# Substitutions in a nanobody designed against a bacterial FAD-dependent oxidoreductase

The starting design is a 123-residue nanobody modelled against a bacterial FAD-dependent oxidoreductase. All structures and binding effects reported here come from prediction, not measurement.

Target sequence: MAQPVRFKVIVKAINYHDKDVASYQLYSEKRLPHFSPGQFIHLTIDEFDPSSFWPESRAFSVANAVLDRHTLNLTIGRQGDYTARILDELQIGDSIWAKGPYGEFCVDKMADCDRIVMIAGGTGVTPFCSFMDSAISLKLIPADEVILYYGARTSDLLIYHQLAERCSRAVSGFSAKYYVEHPLAGDNMVDINHGRLSIEAINADLGGCMNTVFYISGPKSMIQGFSQELVESYRVDSSRVILDAWE

Starting nanobody: QVQLVESGGGLVQAGGSLRLSCAASESTFSNYDVGWFRQAPGPEREFVATIDSFTGDTYYRNSVKGRFTISRDNAKNTVYLQMNNMKPEDTAVYYCAAENPALRSSKSGFTYWGQGTQVTVSS

The predicted pose of the binder on its target:
Amino acid sequence: MAQPVRFKVIVKAINYHDKDVASYQLYSEKRLPHFSPGQFIHLTIDEFDPSSFWPESRAFSVANAVLDRHTLNLTIGRQGDYTARILDELQIGDSIWAKGPYGEFCVDKMADCDRIVMIAGGTGVTPFCSFMDSAISLKLIPADEVILYYGARTSDLLIYHQLAERCSRAVSGFSAKYYVEHPLAGDNMVDINHGRLSIEAINADLGGCMNTVFYISGPKSMIQGFSQELVESYRVDSSRVILDAWE
Amino acid sequence: QVQLVESGGGLVQAGGSLRLSCAASESTFSNYDVGWFRQAPGPEREFVATIDSFTGDTYYRNSVKGRFTISRDNAKNTVYLQMNNMKPEDTAVYYCAAENPALRSSKSGFTYWGQGTQVTVSS
Repeated sequence: MAQPVRFKVIVKAINYHDKDVASYQLYSEKRLPHFSPGQFIHLTIDEFDPSSFWPESRAFSVANAVLDRHTLNLTIGRQGDYTARILDELQIGDSIWAKGPYGEFCVDKMADCDRIVMIAGGTGVTPFCSFMDSAISLKLIPADEVILYYGARTSDLLIYHQLAERCSRAVSGFSAKYYVEHPLAGDNMVDINHGRLSIEAINADLGGCMNTVFYISGPKSMIQGFSQELVESYRVDSSRVILDAWE
Repeated sequence: QVQLVESGGGLVQAGGSLRLSCAASESTFSNYDVGWFRQAPGPEREFVATIDSFTGDTYYRNSVKGRFTISRDNAKNTVYLQMNNMKPEDTAVYYCAAENPALRSSKSGFTYWGQGTQVTVSS
């Protein structure tokens, strides 16, 4: 795995999905180390002297495969004061600092499984976006079948729906299922399930959980509840339930 | 949680040397960015030196460059601060601090702190 580095990035684009969620395209003039899909960076918007210690920052999953070795895409939700500052203050053209790559929540090779299931709630989809971007480019997935279960509150917050559809078309063995808790009037997206993500619905869709490795990313309560249910109610081996855990 | 224990503090004459140690409770301490901070009488701790995880890159406060060296021994889960040519203005309580950047956190920055060790430089 590549060693972490400190690097400056320039905000090249911002896409506001609503008042609480935005996607950022960040550009590094310095060629970046290799990022494995699912890795994250620490981002600071505070003043930083690169000859000094690292300041306050927040961790964000990289949402692209970083194939050009220069561009990092992030999707950031308002969760506290620091992320509120990011959403309210960061502008196109701003120069800020990041460090990375970090993290081991990587959807890559697992021995002795037929199927990988990725379960994403809200912005928890971002480590899987990096996987999908990589899979499209390489035409390669680490199992016979990879299925994404992707839930959001509203259809507008299925921010990465188009990427998942591209991956489904481009990569044999990949598919995605979408869940919207509060459908908006006039929603006409094909293959959207109305309702909250649930292990019960996922198990029914899969036809059972045998020979499957699960990757779960999303709100803490979803990660904790889904992992417990898979292990205790569906008898999935705990070593086959991999969590994007937060401290 | 990592627990940090400083040792090696004490009294030293101006121009002398002292080595501080920061021992950690976890075998994964090599994943941690580690720093030394100090506090003389006054409201704020000041940065002294840090060493990054994995790369071993070091950073120093300007007033200690050339006199102090931070190093780590991953096999012993220990970080050192070698302090040479010490001056009375180096008198402070020295704190070891750590952060694990390989873990996601709702807040990052140095979050684990030792209890401190007194260093006194006499004339």

Numbering is sequential along each chain, not by antibody convention. The nanobody's CDR3 lies across target Phe40, His42, Arg58 and the C-terminal tail, while CDR2 meets the N-terminal region. Binder Phe37, Phe47, Thr50 and Phe110 gather around target Phe53, and binder Asp33 and Glu99 form salt bridges with target Lys99.

Each variant is built on and compared with the template, the best design so far. Substitutions always refer to the binder.

## 1. p.Tyr59Trp

Tyr59, in CDR2, rests against target Arg6, Ser51 and Ser52. Modelled in complex with the target, the p.Tyr59Trp variant is seemingly a much weaker binder. No reliable pose emerges; the larger indole may not fit this site.

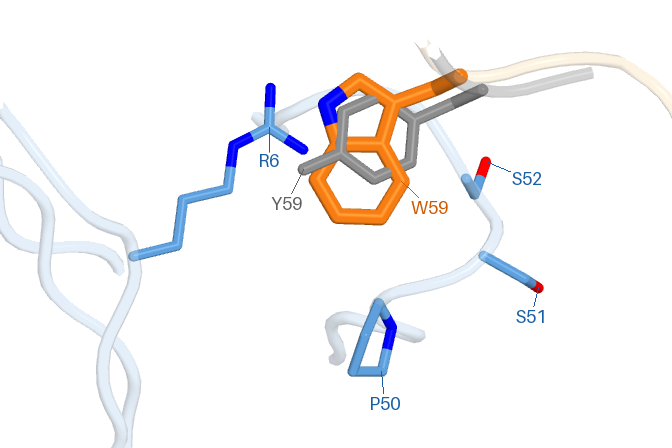
The p.Tyr59Trp site near target Arg6, Ser51 and Ser52, with the old side chain gray, the new one orange and target residues blue. Throughout, dashed lines are the polar contacts of just the one model drawn; only those that persist from model to model count as bonds in the text.

## 2. p.Leu103Thr

Leu103, in CDR3, lies against the target's terminal Glu247. The p.Leu103Thr change is predicted to hurt binding. Its placement is uncertain, but a short, β-branched side chain may lack the reach or disturb the loop.

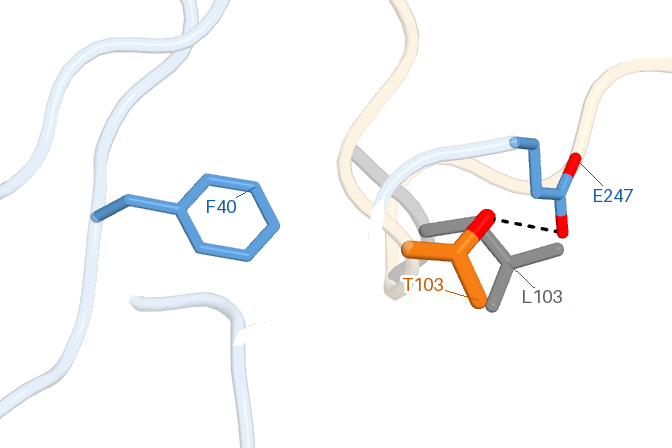
The p.Leu103Thr site with target Phe40 and Glu247.

## 3. p.Leu103Met

Methionine replaces the same leucine beside target Glu247. This variant's computed binding parallels the template's. Met103 retains that contact and adds target Ala245, while binder Ser108 settles against target Ser57 and binder Lys107 leaves target Arg58. A long, flexible side chain appears an adequate replacement.

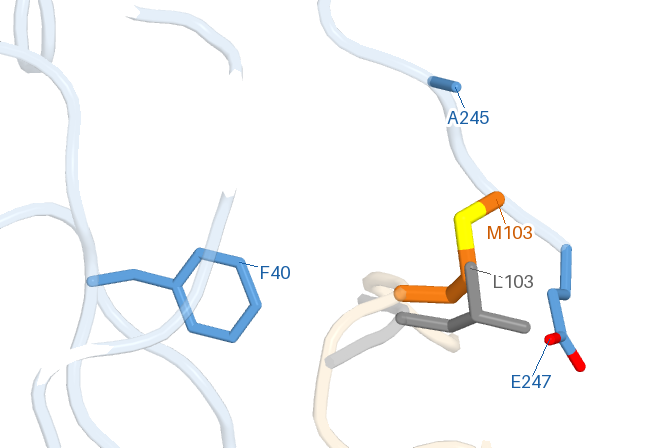
The p.Leu103Met site with target Phe40, Ala245 and Glu247.

## 4. p.Thr50Leu and p.Arg104Asn

Thr50, in CDR2, touches target Phe53. Arg104, in CDR3, lies against target Phe40 and Trp246, forms a salt bridge with Asp244, and hydrogen-bonds to Ser61 and, through its backbone, Glu247. Together, the substitutions push predicted binding sharply downward. No dependable pose results. Asparagine lacks arginine's length and charge, but leucine may also contribute.

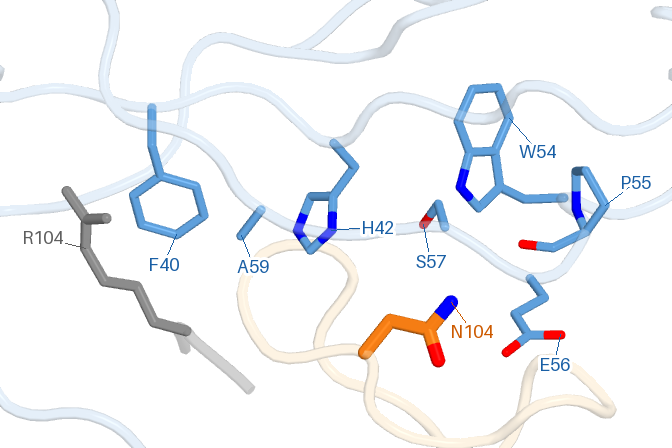
The p.Arg104Asn site near target Phe40, His42 and Ala59, with the variant overlaid on the template's pose.

## 5. p.Phe54Asn

Phe54, in CDR2, contacts target Pro4. For the p.Phe54Asn variant, the modelled interface binds about as well as before. Asn54 merely grazes target Gln3, suggesting that the ring's contact contributes little.

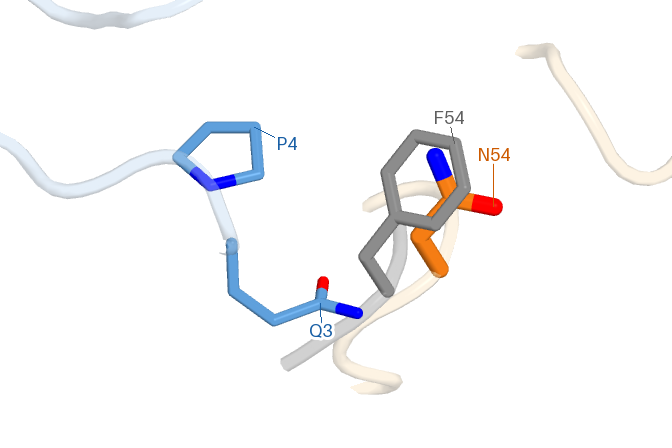
The p.Phe54Asn site with target Gln3 and Pro4.

## 6. p.Ser108Glu and p.Phe110His

In CDR3, Ser108 hydrogen-bonds to target Ser57, and Phe110 adjoins target Phe53. Per the model, this pair probably impairs recognition severely. The complex cannot be placed with confidence. Glutamate may crowd the target loop, or histidine may weaken the aromatic cluster; their effects cannot be separated.

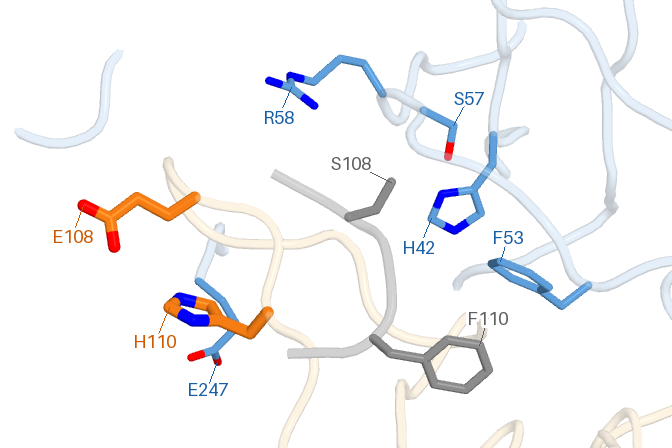
The p.Ser108Glu and p.Phe110His sites near target Phe53, Ser57 and Arg58, overlaid on the template's pose.

## 7. p.Arg104Pro

Arg104, which links target Phe40, Ser61 and the tail, now changes alone. In the modelled complex, the p.Arg104Pro variant appears a far weaker binder. It has no trustworthy pose. Proline cannot supply the salt bridge or side-chain hydrogen bond, and may also distort CDR3.

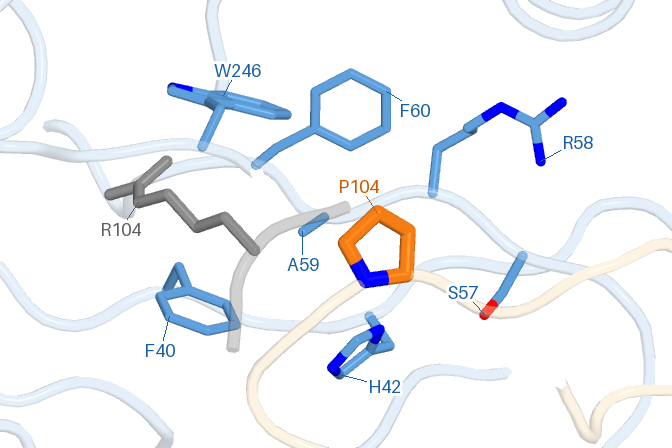
The p.Arg104Pro site near target Phe40, His42 and Trp246, overlaid on the template's pose.

## 8. p.Pro101Leu

Pro101, in CDR3, contacts target His42 and Tyr102, with a backbone hydrogen bond to His42. The p.Pro101Leu change is predicted to help binding greatly, and this variant becomes the template.

Leu101 preserves those interactions and also reaches target Trp54 and Lys99, probably filling a largely nonpolar recess more completely. Binder Asp52 gains a salt bridge to target Lys99 and binder Phe54 meets target Gln3, although binder Leu103 withdraws from target Glu247.

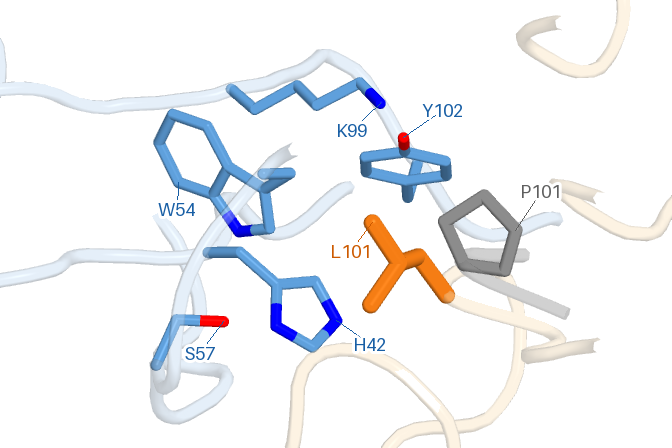
The p.Pro101Leu site with target His42, Trp54, Lys99 and Tyr102.

## 9. p.Phe54Tyr and p.Lys107Arg

Phe54 now contacts target Gln3 and Pro4, with a backbone hydrogen bond to Gln3. Lys107, in CDR3, only brushes target Ser57 and Arg58. In computed binding, the double variant outperforms the template, and both substitutions are carried forward.

Tyr54 repeats phenylalanine's contacts. Arg107 lies against target Arg58 despite their like charges, and its backbone hydrogen-bonds to Ser57 and Arg58. Binder Gly109 gains a backbone bond to target Pro55. Closer loop pairing may explain the gain, though this variant alone cannot assign credit.

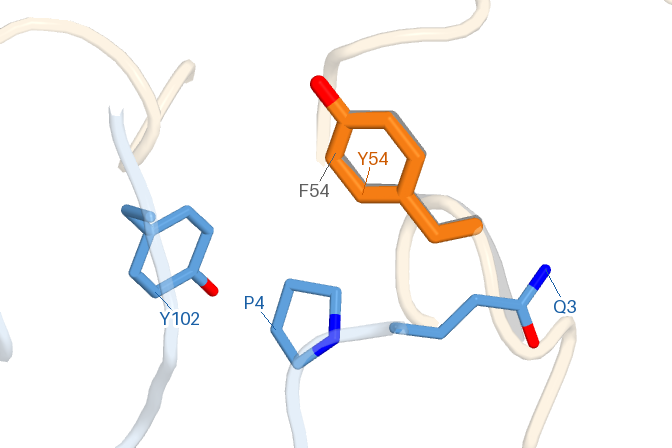
The p.Phe54Tyr site with target Gln3, Pro4 and Tyr102.

## 10. p.Leu101Arg

Leu101 sits among target His42, Trp54, Lys99 and Tyr102. Introducing p.Leu101Arg drives predicted binding steeply downward. Arg101 keeps most contacts but brings positive charge close to target Lys99, a likely source of repulsion. Binder Tyr54 shifts from target Gln3 toward Tyr102, and binder Gly109 loses its bond to target Pro55.

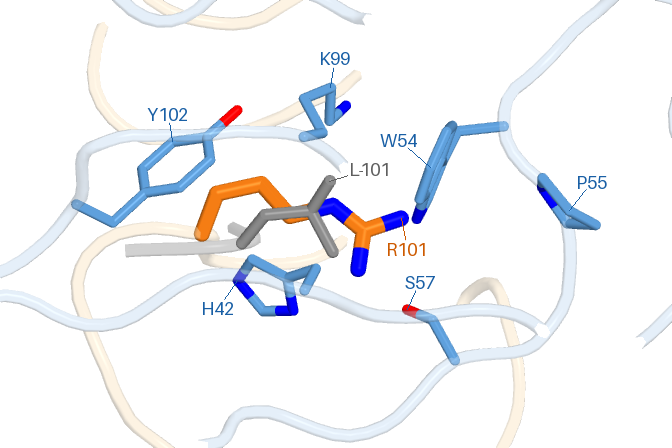
The p.Leu101Arg site with target His42, Trp54, Lys99 and Tyr102.

## 11. p.Leu101Gly

Glycine replaces Leu101 between target His42, Trp54, Lys99 and Tyr102. For this variant, the interface is computed to bind far worse. No convincing pose is obtained; removing the side chain presumably empties the recess and loosens CDR3.

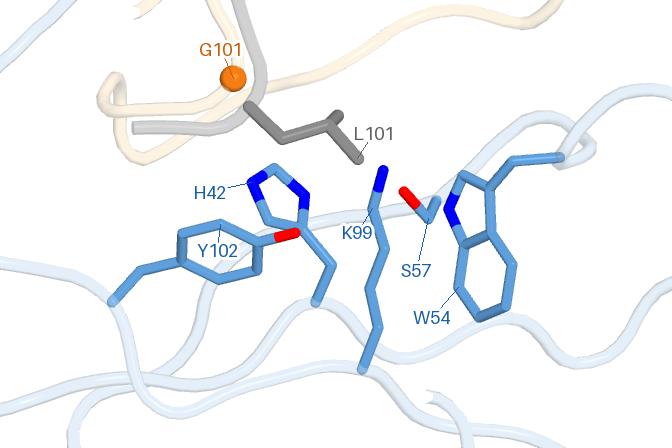
The p.Leu101Gly site with target His42, Trp54, Lys99 and Tyr102.

## 12. p.Arg107Ile

Arg107 lies along target Arg58 and makes backbone hydrogen bonds to it and Ser57. According to the model, p.Arg107Ile probably impairs recognition. Ile107 holds no persistent target contact, and the bond from binder Gly109 to target Pro55 disappears. β-branching may disfavor the backbone shape that pairs these loops.

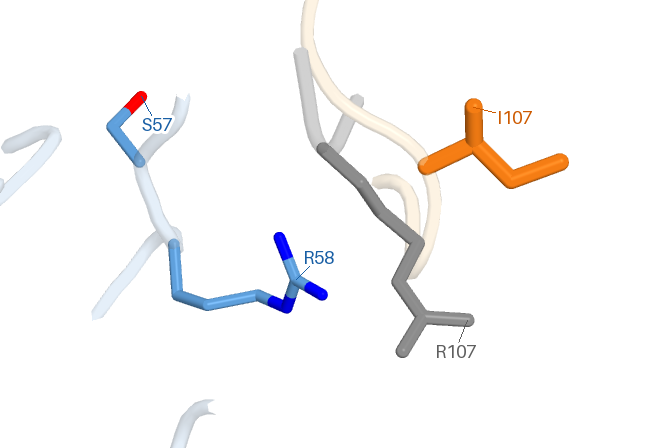
The p.Arg107Ile site with target Ser57 and Arg58.

## 13. p.Tyr54Phe

This reversion removes the hydroxyl from Tyr54, beside target Gln3 and Pro4. Modelled with the target, the variant is seemingly no different as a binder, and the template keeps tyrosine. Contacts are unchanged, so the hydroxyl appears dispensable, pointing to Arg107 as the source of variant 9's gain.

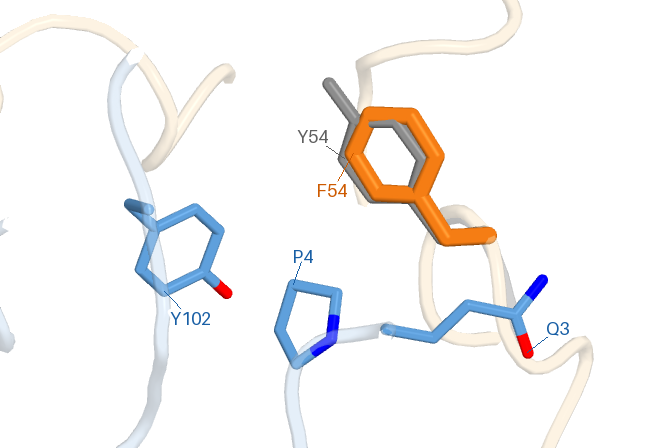
The p.Tyr54Phe site with target Gln3, Pro4 and Tyr102.

## 14. p.Leu101Gln

Glutamine places an amide where Leu101 meets target His42, Trp54, Lys99 and Tyr102. The change is predicted to hurt binding badly. Gln101 hydrogen-bonds to target Lys99 and retains the backbone bond to His42, but no longer packs against His42 or Trp54. Binder Asp52 loses its bridge to target Lys99, and binder Tyr54 moves from target Gln3 to Tyr102. The added hydrogen bond apparently cannot replace nonpolar packing.

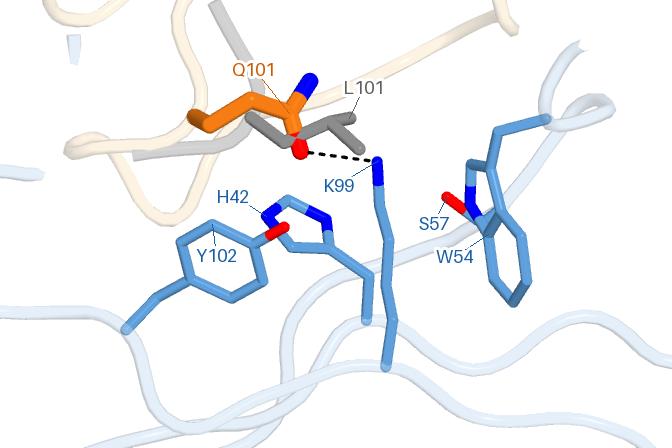
The p.Leu101Gln site with target His42, Trp54, Lys99 and Tyr102.

## 15. p.Ser108Gly

In the current template, Ser108 only skims target Pro55, Glu56 and Ser57. The p.Ser108Gly variant's predicted binding surpasses the template's, and the substitution is retained. Gly108 itself makes little contact, but neighboring Gly109 gains a backbone hydrogen bond to target Trp54. Glycine's small size and flexibility probably let the backbones approach more closely.

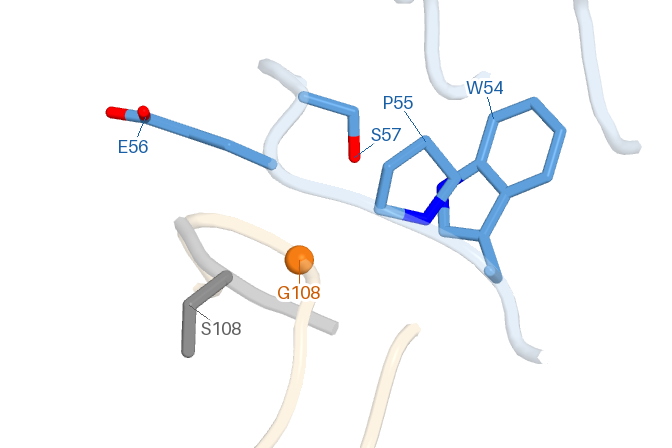
The p.Ser108Gly site with target Trp54, Pro55, Glu56 and Ser57.

## 16. p.Leu103Lys

Leu103 now lies at the fringe of target Phe40, His42, Trp246 and Glu247. The p.Leu103Lys substitution moves computed binding essentially nowhere, so leucine stays. Lys103 rests against target Glu247 without forming a salt bridge. As with methionine, a long side chain seems tolerated without adding anything.

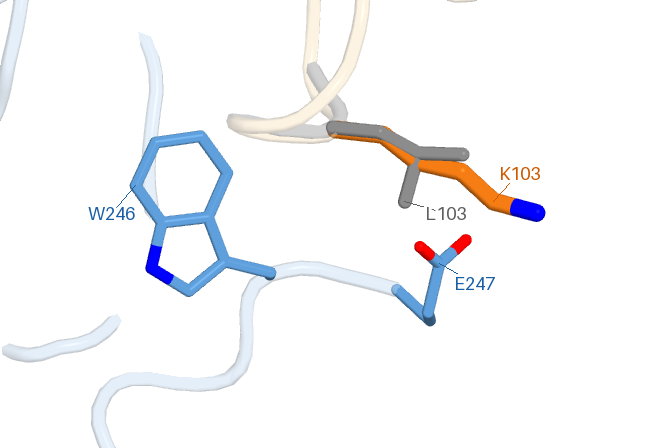
The p.Leu103Lys site with target Trp246 and Glu247.

## 17. p.Ser106Tyr

Ser106, in CDR3, lightly touches target His42, Ser57, Arg58 and Ala59. With p.Ser106Tyr, the modelled interface binds much worse. Tyr106 presses against target His42 and Trp54, and binder Arg104 picks up target Ala59. However, binder Gly109 loses its backbone bonds to target Trp54 and Pro55, and binder Ser105 stops packing against target Trp246. The ring probably wedges the loops apart.

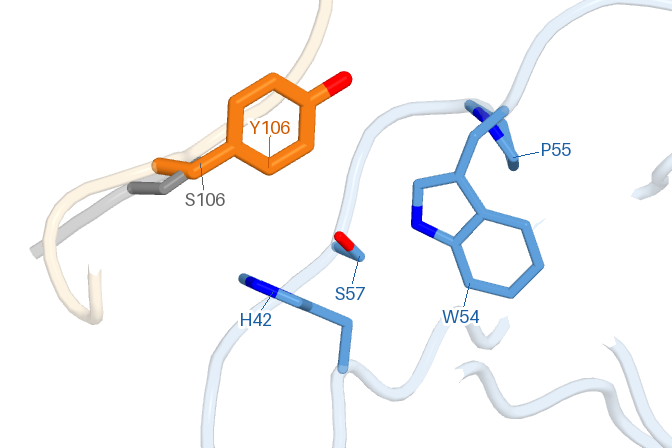
The p.Ser106Tyr site with target His42, Trp54, Pro55 and Ser57.

## Final design and target preferences

The best design is variant 15, carrying p.Phe54Tyr, p.Pro101Leu, p.Lys107Arg and p.Ser108Gly. It has a confidently modelled interface and is predicted to bind far better than the starting nanobody.

Final nanobody: QVQLVESGGGLVQAGGSLRLSCAASESTFSNYDVGWFRQAPGPEREFVATIDSYTGDTYYRNSVKGRFTISRDNAKNTVYLQMNNMKPEDTAVYYCAAENLALRSSRGGFTYWGQGTQVTVSS

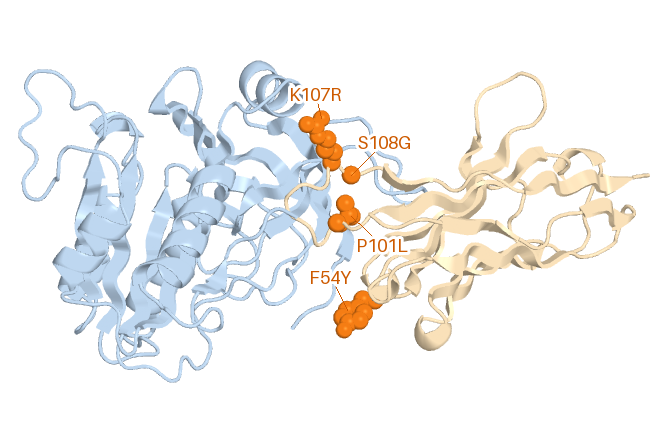
The final complex, with the target pale blue, the binder pale orange and side chains differing from the start as orange spheres.

The predictions favor a CDR3 anchored by two side chains: nonpolar Leu101 among target His42, Trp54, Lys99 and Tyr102, and long, cationic Arg104 reaching target Phe40, Ser61, Asp244 and Trp246. They also favor close backbone pairing with the target loop from Trp54 to Ser57, supported by a small residue at binder position 106, arginine at 107 and glycine at 108.

Binder Tyr59 is preferred over tryptophan. The aromatic cluster around target Phe53 and the acidic partners of target Lys99 persist, although neither is tested in isolation. Binder position 54 is permissive, and 103 accepts leucine, methionine or lysine.

The predictions disfavor arginine, glutamine or glycine at binder position 101, proline at 104, bulk at 106, and the β-branched residues tried at 103 and 107.